Designing a nanobody against a Clostridium magnum helix-turn-helix protein

The target is a helix-turn-helix protein from Clostridium magnum: MIENNLKKYRKRLSITQQMIANELGVTKQYISKIERGEDTPNIDLCYRIKKYFENSAFEKSNGTQCINLKIEDLFYETNDVDIMNI

The starting binder is a nanobody, numbered sequentially along its chain: EVQLVESGGGVVQPGGSLRLSCAASGSGGNYLIMAWYRQAPGKQRELVALIFNSGSTESADSVKGRFTISRVNAKDTVYLQMNSLRPEDTALYYCYMLRIVRGEFVDYWGQGTLVTVSS

Structure prediction before any mutation:
């Protein structure tokens, strides 16, 4: 099962769903669907979202903060062994 | 590591003004956001105003036109100028900083400074 942290990172960076939609050339409704876990973007879009968030953090921090995201930080599998061992 | 110390709170009459200060240490001006939050008794903590390291600012609708966030050139001290104060502005005001450390968001909070607006 693939879950995501898209909303978490978007809100922390003060990015709107519309800003992501504009950057990717998709609808705001599609971004909302992704955030609710109702869809998972293809790998190309995942990398473009990653890059957009990285660029935004760098620009909004005046070049003083770099977020080096991995795809797994944004889109991840929930079958963690540690969860099973509770 | 990062410490935030607020000052400038006090008692003021309605229509008065106060200026809050927040001195940040340990960050060297390296942050994503600095902000002011407030919490009135029995209410949830709410954002008042924020400033990005890049210089852009945002304010809550409830304080627009009355409160202004600003900072010193070194970026390690932020101010909240509060004008036309009302009794509903009475709250504990917190300084806040958001950093990214090794790819993770890290939140820092001050202890708060009390603002009381009353006759």
């Amino acid at each position: 099962m693939i879950e995501n942290n898209l909303k978490k990172y978007r809100k922390r960076l003060s990015i709107t769903q519309q800003m992501i939609a504009n950057e990717l050339g998709v609808t705001k409704q599609y971004i909302s669907k992704i955030e609710r876990g109702e869809d998972t973007p293809n790998i190309d879009l995942c990398y473009r979202i990653k890059k957009y968030f990285e660029n935004s953090a760098f620009e909004k921090s005046n070049g003083t903060q770099c977020i080096n995201l991995k795809i797994e930080d944004l889109f991840y599998e929930t079958n963690d062994v540690d969860i099973m061992n509770i | 590591e990062v410490q935030l110390v607020e000052s400038g709170g006090g008692v003021v009459q309605p229509g008065g003004s106060l200026r809050l200060s927040c001195a940040a240490s340990g960050s060297g001006g390296n942050y994503l956001i600095m902000a002011w939050y407030r919490q009135a008794p029995g209410k949830q903590r709410e954002l008042v105003a924020l400033i990005f390291n890049s210089g852009s600012t945002e304010s809550a609708d409830s304080v627009k036109g009355r409160f202004t966030i600003s900072r010193v050139n070194a970026k390690d001290t932020v101010y909240l100028q509060m004008n036309s104060l009302r009794p509903e502005d009475t709250a504990l005001y917190y300084c806040y900083m958001l950093r990214i450390v090794r790819g993770e968001f890290v939140d820092y909070w001050g202890q708060g400074t009390l603002v009381t607006v009353s006759s």

All structures and binding changes here are computed predictions, not lab measurements.

Step 1 makes two substitutions, N53D and I100V. The binder's Asn53, in CDR2, rests against target Ser61, while Ile100, in CDR3, lies against target Gln65 and Ile67 and hydrogen-bonds to Gln65 through its backbone. With this pair, the binder is predicted to grip the target far worse. No reliable pose emerges, so neither the added charge nor the shorter side chain can be singled out.

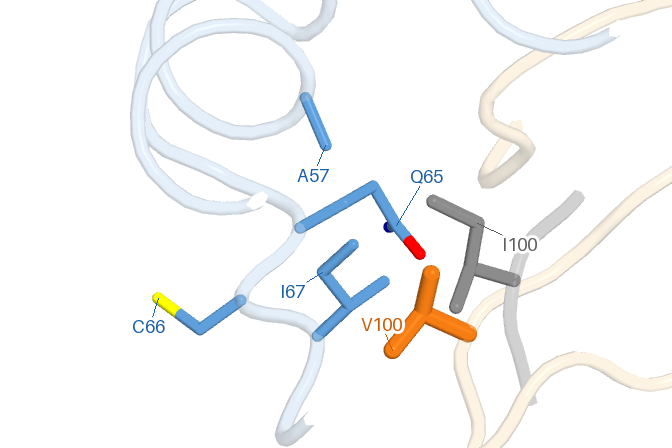
I100V near target Gln65 and Ile67, with the old side chain in gray, the new one in orange and target residues in blue. These views use one predicted model apiece and draw its polar contacts as dashes; the text follows the consensus of the predictions, so the two can differ.

Step 2 tries R99Y and I100Y on the starting sequence. Binder Arg99 only grazes target Gln65, next to Ile100's closer contact. The predicted verdict is greatly reduced binding, with no dependable placement of the nanobody. A tyrosine may be too bulky for the isoleucine's spot, though either substitution could be responsible.

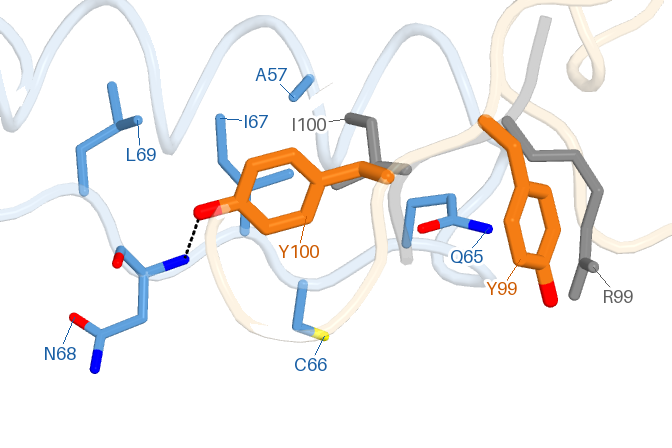
R99Y and I100Y beside the target stretch from Gln65 to Leu69.

Step 3 combines G29D and S54V. Binder Gly29, in CDR1, brushes target Thr64, and Ser54, in CDR2, sits against target Lys60 and hydrogen-bonds to its backbone. Basically, the pair leaves predicted binding where it was, and the parent sequence stays. Asp29 remains peripheral. Val54 loses the serine's side-chain hydrogen bond but keeps the packing and the backbone-to-backbone bond, which suggests the hydroxyl is dispensable.

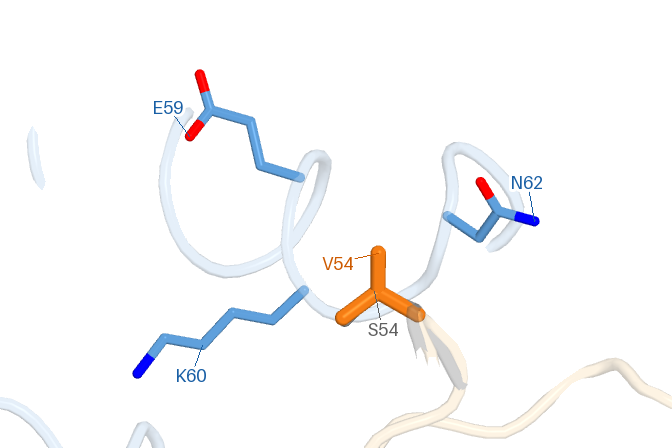
S54V next to target Glu59, Lys60 and Asn62.

Step 4 pairs I100E with D107N, replacing the isoleucine beside target Ile67 and a CDR3 aspartate that forms a salt bridge with target Arg12. What this produces in the prediction is much weaker binding and no trustworthy pose. Putting a charge against a nonpolar side chain is plausibly costly, but that effect cannot be separated from neutralizing Asp107.

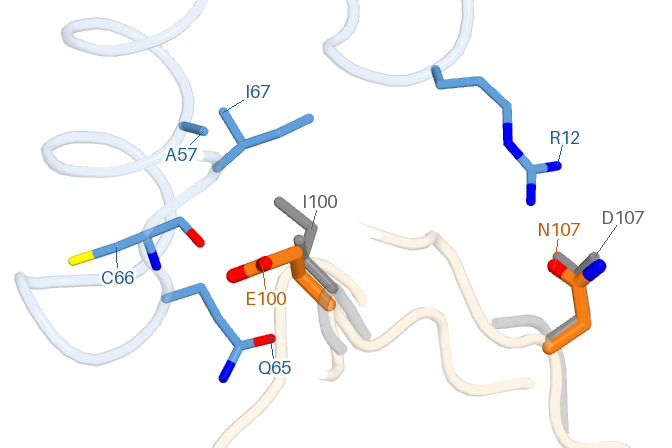
I100E and D107N laid onto the parent's pose, with target Arg12, Gln65 and Ile67.

Step 5 makes I100Q alone, at the same contact with target Gln65 and Ile67. When it is modeled, the complex is strongly destabilized and its arrangement becomes uncertain. This time the loss belongs to position 100. Glutamine could offer the same backbone hydrogen bond, so isoleucine's nonpolar character or branched shape probably matters.

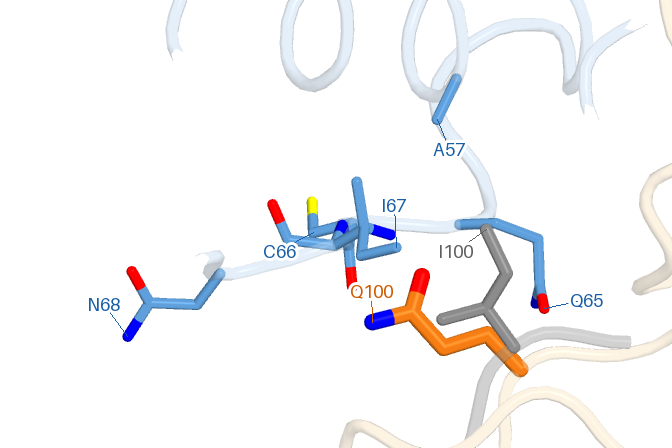
I100Q laid onto the parent's pose, near target Ala57, Gln65 and Ile67.

Step 6 introduces R99F and G103A in CDR3, where the old residues make only glancing contact with target Gln65 and Ile67, respectively. With these substitutions, the binder is expected to grip better, and it becomes the parent sequence. Phe99 still hardly reaches Gln65, but the Ala103 backbone hydrogen-bonds to target Tyr9. Binder Arg102 gains a backbone-to-backbone bond with target Asn68, and binder Glu104 a salt bridge with target Lys8, while Ile100 stops packing against Gln65. Alanine is less flexible than glycine and may settle the loop, although Phe99 could contribute too.

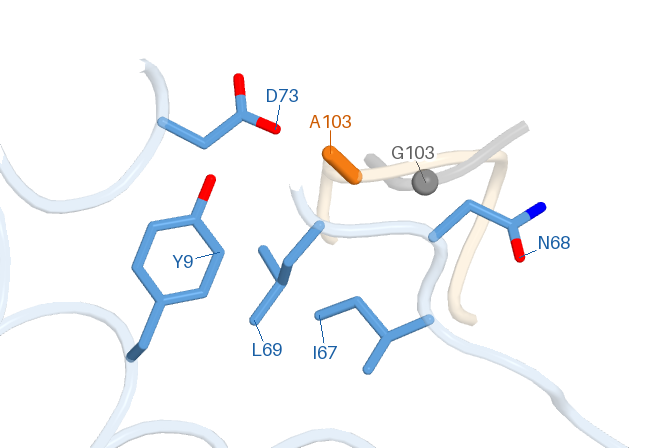
G103A among target Tyr9, Ile67, Asn68 and Leu69.

Step 7 tests I33V and L50F. Binder Ile33, in CDR1, skims target Arg12 and Ser14, and Leu50, in CDR2, just reaches Ser14. The computed verdict is essentially unchanged binding, so neither is kept. Val33 has no consistent contact and Phe50 stays marginal, so there seems to be little nonpolar packing at stake.

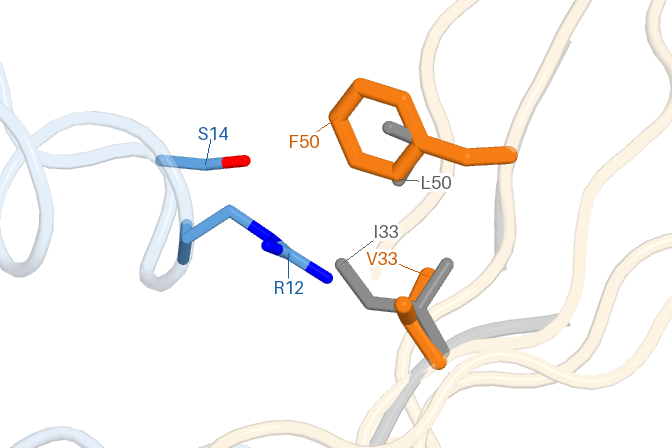
I33V and L50F near target Arg12 and Ser14.

Step 8 is A103S, at the binder residue whose backbone bonds to target Tyr9. Basically, it pushes predicted binding downward. Ser103 keeps that bond, and binder Leu98 even gains packing against target Arg12, so the contacts do not explain the loss.

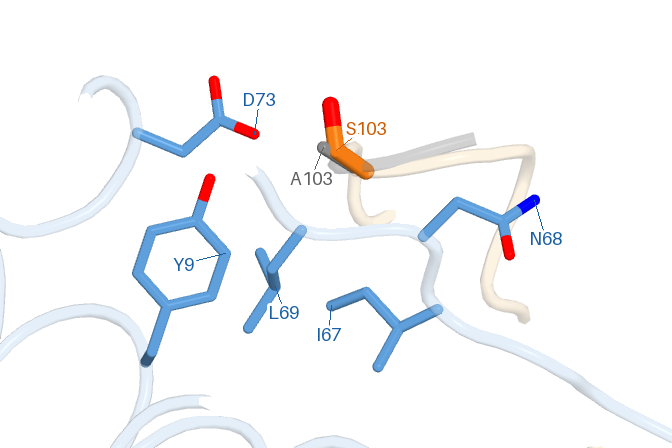
A103S with target Tyr9, Ile67 and Asp73.

Step 9 combines A103L with F105W. Alongside Ala103's bond to target Tyr9, the binder's Phe105 nestles against target Tyr9, Arg12, Leu13 and Ile67. What the pair produces is far weaker predicted binding, without a convincing pose. Both side chains grow, so crowding at either position is a reasonable guess.

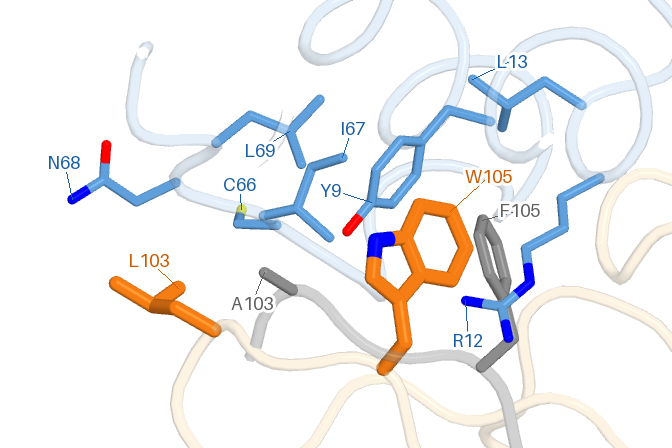
A103L and F105W near target Tyr9, Arg12, Leu13 and Ile67.

Step 10 makes L98W, replacing a CDR3 leucine in light contact with target Arg12. When this is modeled, the complex is severely destabilized. There is no reliable structure to inspect, but the large, rigid indole may not fit beside the target helix.

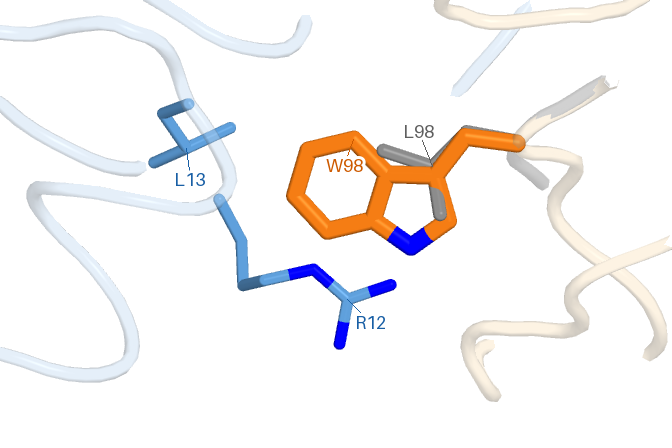
L98W laid onto the parent's pose, beside target Arg12 and Leu13.

Step 11 tries F52E and F105Y. Binder Phe52, in CDR2, leans on target Ser14 and Lys60, while Phe105 covers the patch around target Tyr9. With both substitutions, the binder's predicted grip is far worse and its position unclear. Losing the ring at 52 could remove useful packing, and a hydroxyl at 105 could be hard to bury, but neither is tested alone.

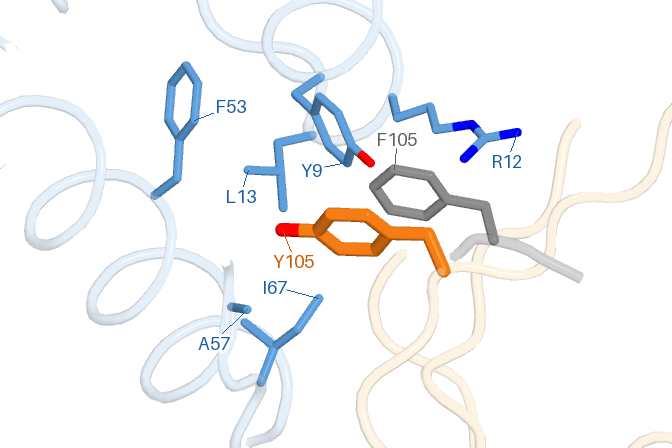
F105Y among target Tyr9, Leu13, Phe53 and Ile67.

Step 12 makes F99R and I100L. Binder Phe99 grazes target Gln65, and Ile100 bonds to Gln65 while resting on Ile67. The verdict is sharply reduced binding in the prediction. Arg99 stays marginal, and Leu100 keeps the backbone bond and touches both target residues. Elsewhere, binder Leu98 gains packing against target Arg12, but the binder's Tyr96, Arg102 and Glu104 lose their links to target Arg12, Asn68 and Lys8, respectively. One or both substitutions may therefore act by reshaping CDR3.

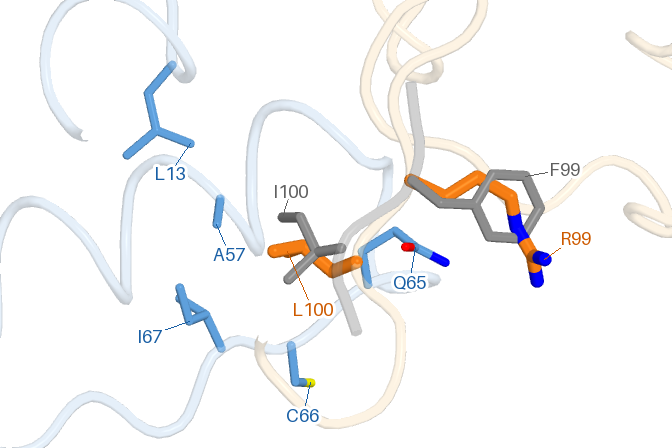
F99R and I100L near target Leu13, Gln65 and Ile67.

Step 13 is R102G, at a CDR3 residue that pairs its backbone with that of target Asn68. Basically, this pushes predicted binding upward, and the variant becomes the parent sequence. Gly102 keeps the bond, which needs no side chain. Farther away, the backbone of binder Tyr31 now bonds to target Thr64, and binder Asn53 bonds to the backbone of target Ser61 and touches Asn62. Removing a long, charged side chain, or freeing the backbone, may let the other loops seat more closely.

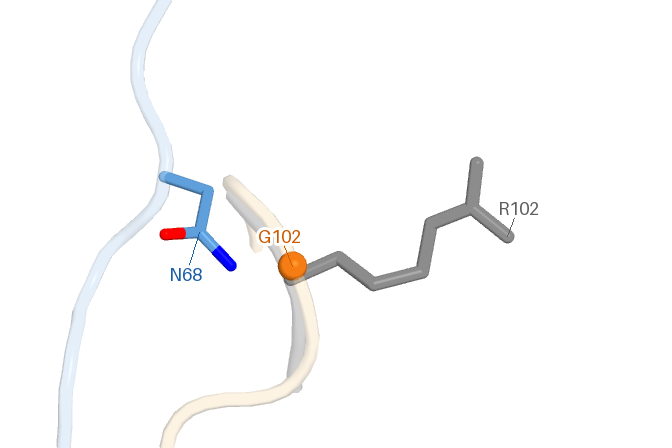
R102G beside target Asn68.

Step 14 introduces I33K and L98E. Both old residues lightly touch target Arg12, and Ile33 also skims Ser14. What the pair produces is tighter predicted binding, and both join the parent sequence. Lys33 hydrogen-bonds to the Arg12 backbone, while Glu98 lies against that arginine and forms a salt bridge with it. Binder Leu32 and Phe52 also gain contact with target Leu13, and binder Glu58 bonds to target Ser14. Polar partners appear to suit this site, though the credit cannot be divided between them.

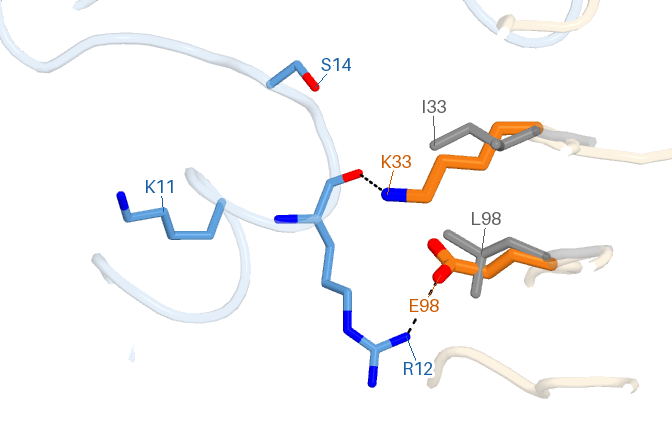
I33K and L98E with target Lys11, Arg12 and Ser14.

Step 15 makes D107W, replacing the binder aspartate that is salt-bridged to target Arg12. When it is modeled, the complex is about as stable as before, and the parent sequence keeps Asp107. Trp107 lies against the arginine instead. That packing may compensate, or the bridge may matter little with Glu98 present.

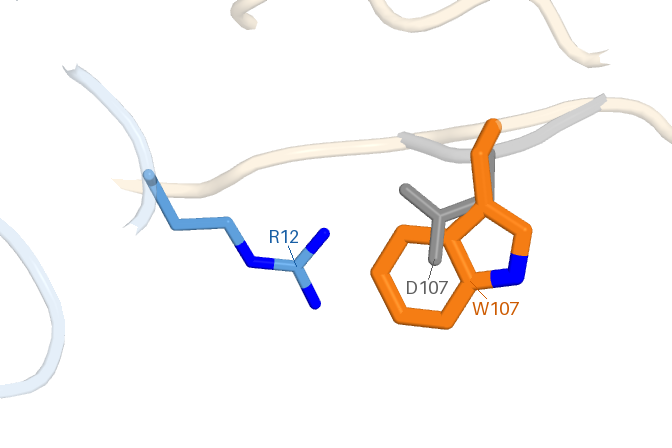
D107W next to target Arg12.

Step 16 pairs F105L with D107A. Binder Phe105 now contacts target Tyr9, Arg12 and Ile67, and Asp107 bridges to Arg12. With these substitutions, the binder is predicted to grip worse. Leu105 retains Tyr9 and Arg12, adding a backbone bond to the latter, but misses Ile67, and Ala107 has no lasting contact. Binder Ile100 picks up target Cys66, yet Glu104 loses its bridge to target Lys8, and binder Lys33 sits near the like-charged Arg12. Shorter reach and poorer charge balance may both contribute.

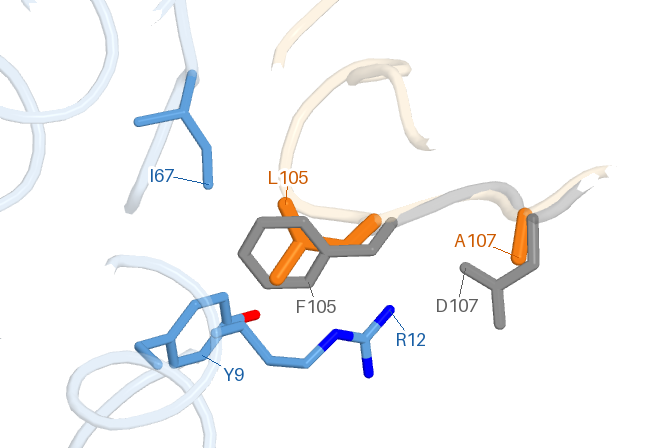
F105L and D107A with target Tyr9, Arg12 and Ile67.

Step 17 tests L32R and D107M. Binder Leu32, in CDR1, sits against target Leu13, Lys60 and Ser61, while Asp107 pairs with target Arg12. The predicted verdict is greatly reduced binding, with no credible pose. Since position 107 tolerates tryptophan, suspicion falls on placing an arginine between a leucine and a lysine, but this step does not isolate it.

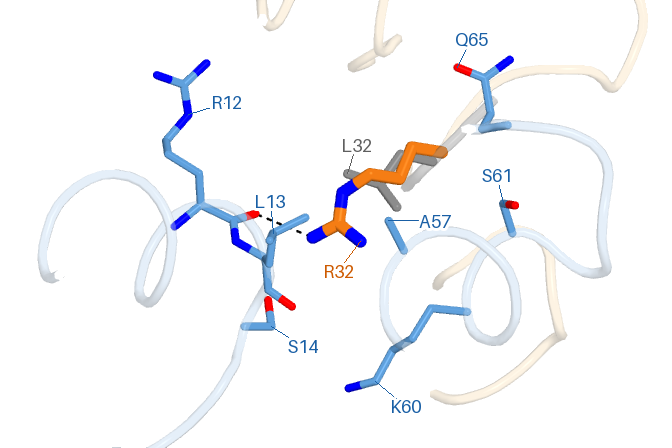
L32R near target Leu13, Lys60 and Ser61.

The best design is the one from step 14, which carries I33K, L98E, R99F, R102G and G103A and is predicted to bind far better than the start, in a confidently modeled complex: EVQLVESGGGVVQPGGSLRLSCAASGSGGNYLKMAWYRQAPGKQRELVALIFNSGSTESADSVKGRFTISRVNAKDTVYLQMNSLRPEDTALYYCYMEFIVGAEFVDYWGQGTLVTVSS

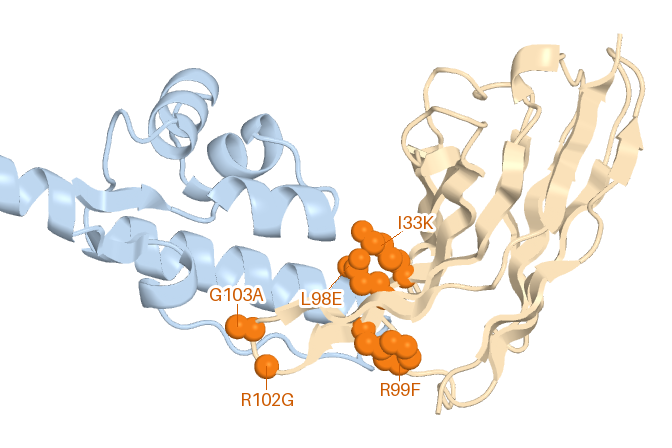
The whole final complex, with the target in pale blue, the binder in pale orange and side chains that differ from the start as orange spheres.

The predictions favor a binder that keeps its nonpolar contacts: Ile100 against target Gln65 and Ile67, Phe105 against target Tyr9, Arg12 and Ile67, and Leu32 and Phe52 against target Leu13 and Lys60. The case is clearest for Ile100, since the others change only in pairs. Around these, they favor polar partners for the target's basic residues, with binder Glu98 and Lys33 together at Arg12 and binder Glu104 at Lys8. Position 107 can meet Arg12 with either aspartate or tryptophan.

Where CDR3 binds through its backbone, the predictions favor small residues: glycine at 102 and alanine at 103, the latter alongside Phe99. They argue against glutamine at 100, serine at 103 and tryptophan at 98, and more tentatively against any other replacement for Ile100 or Phe105, or a charge at 32 or 52.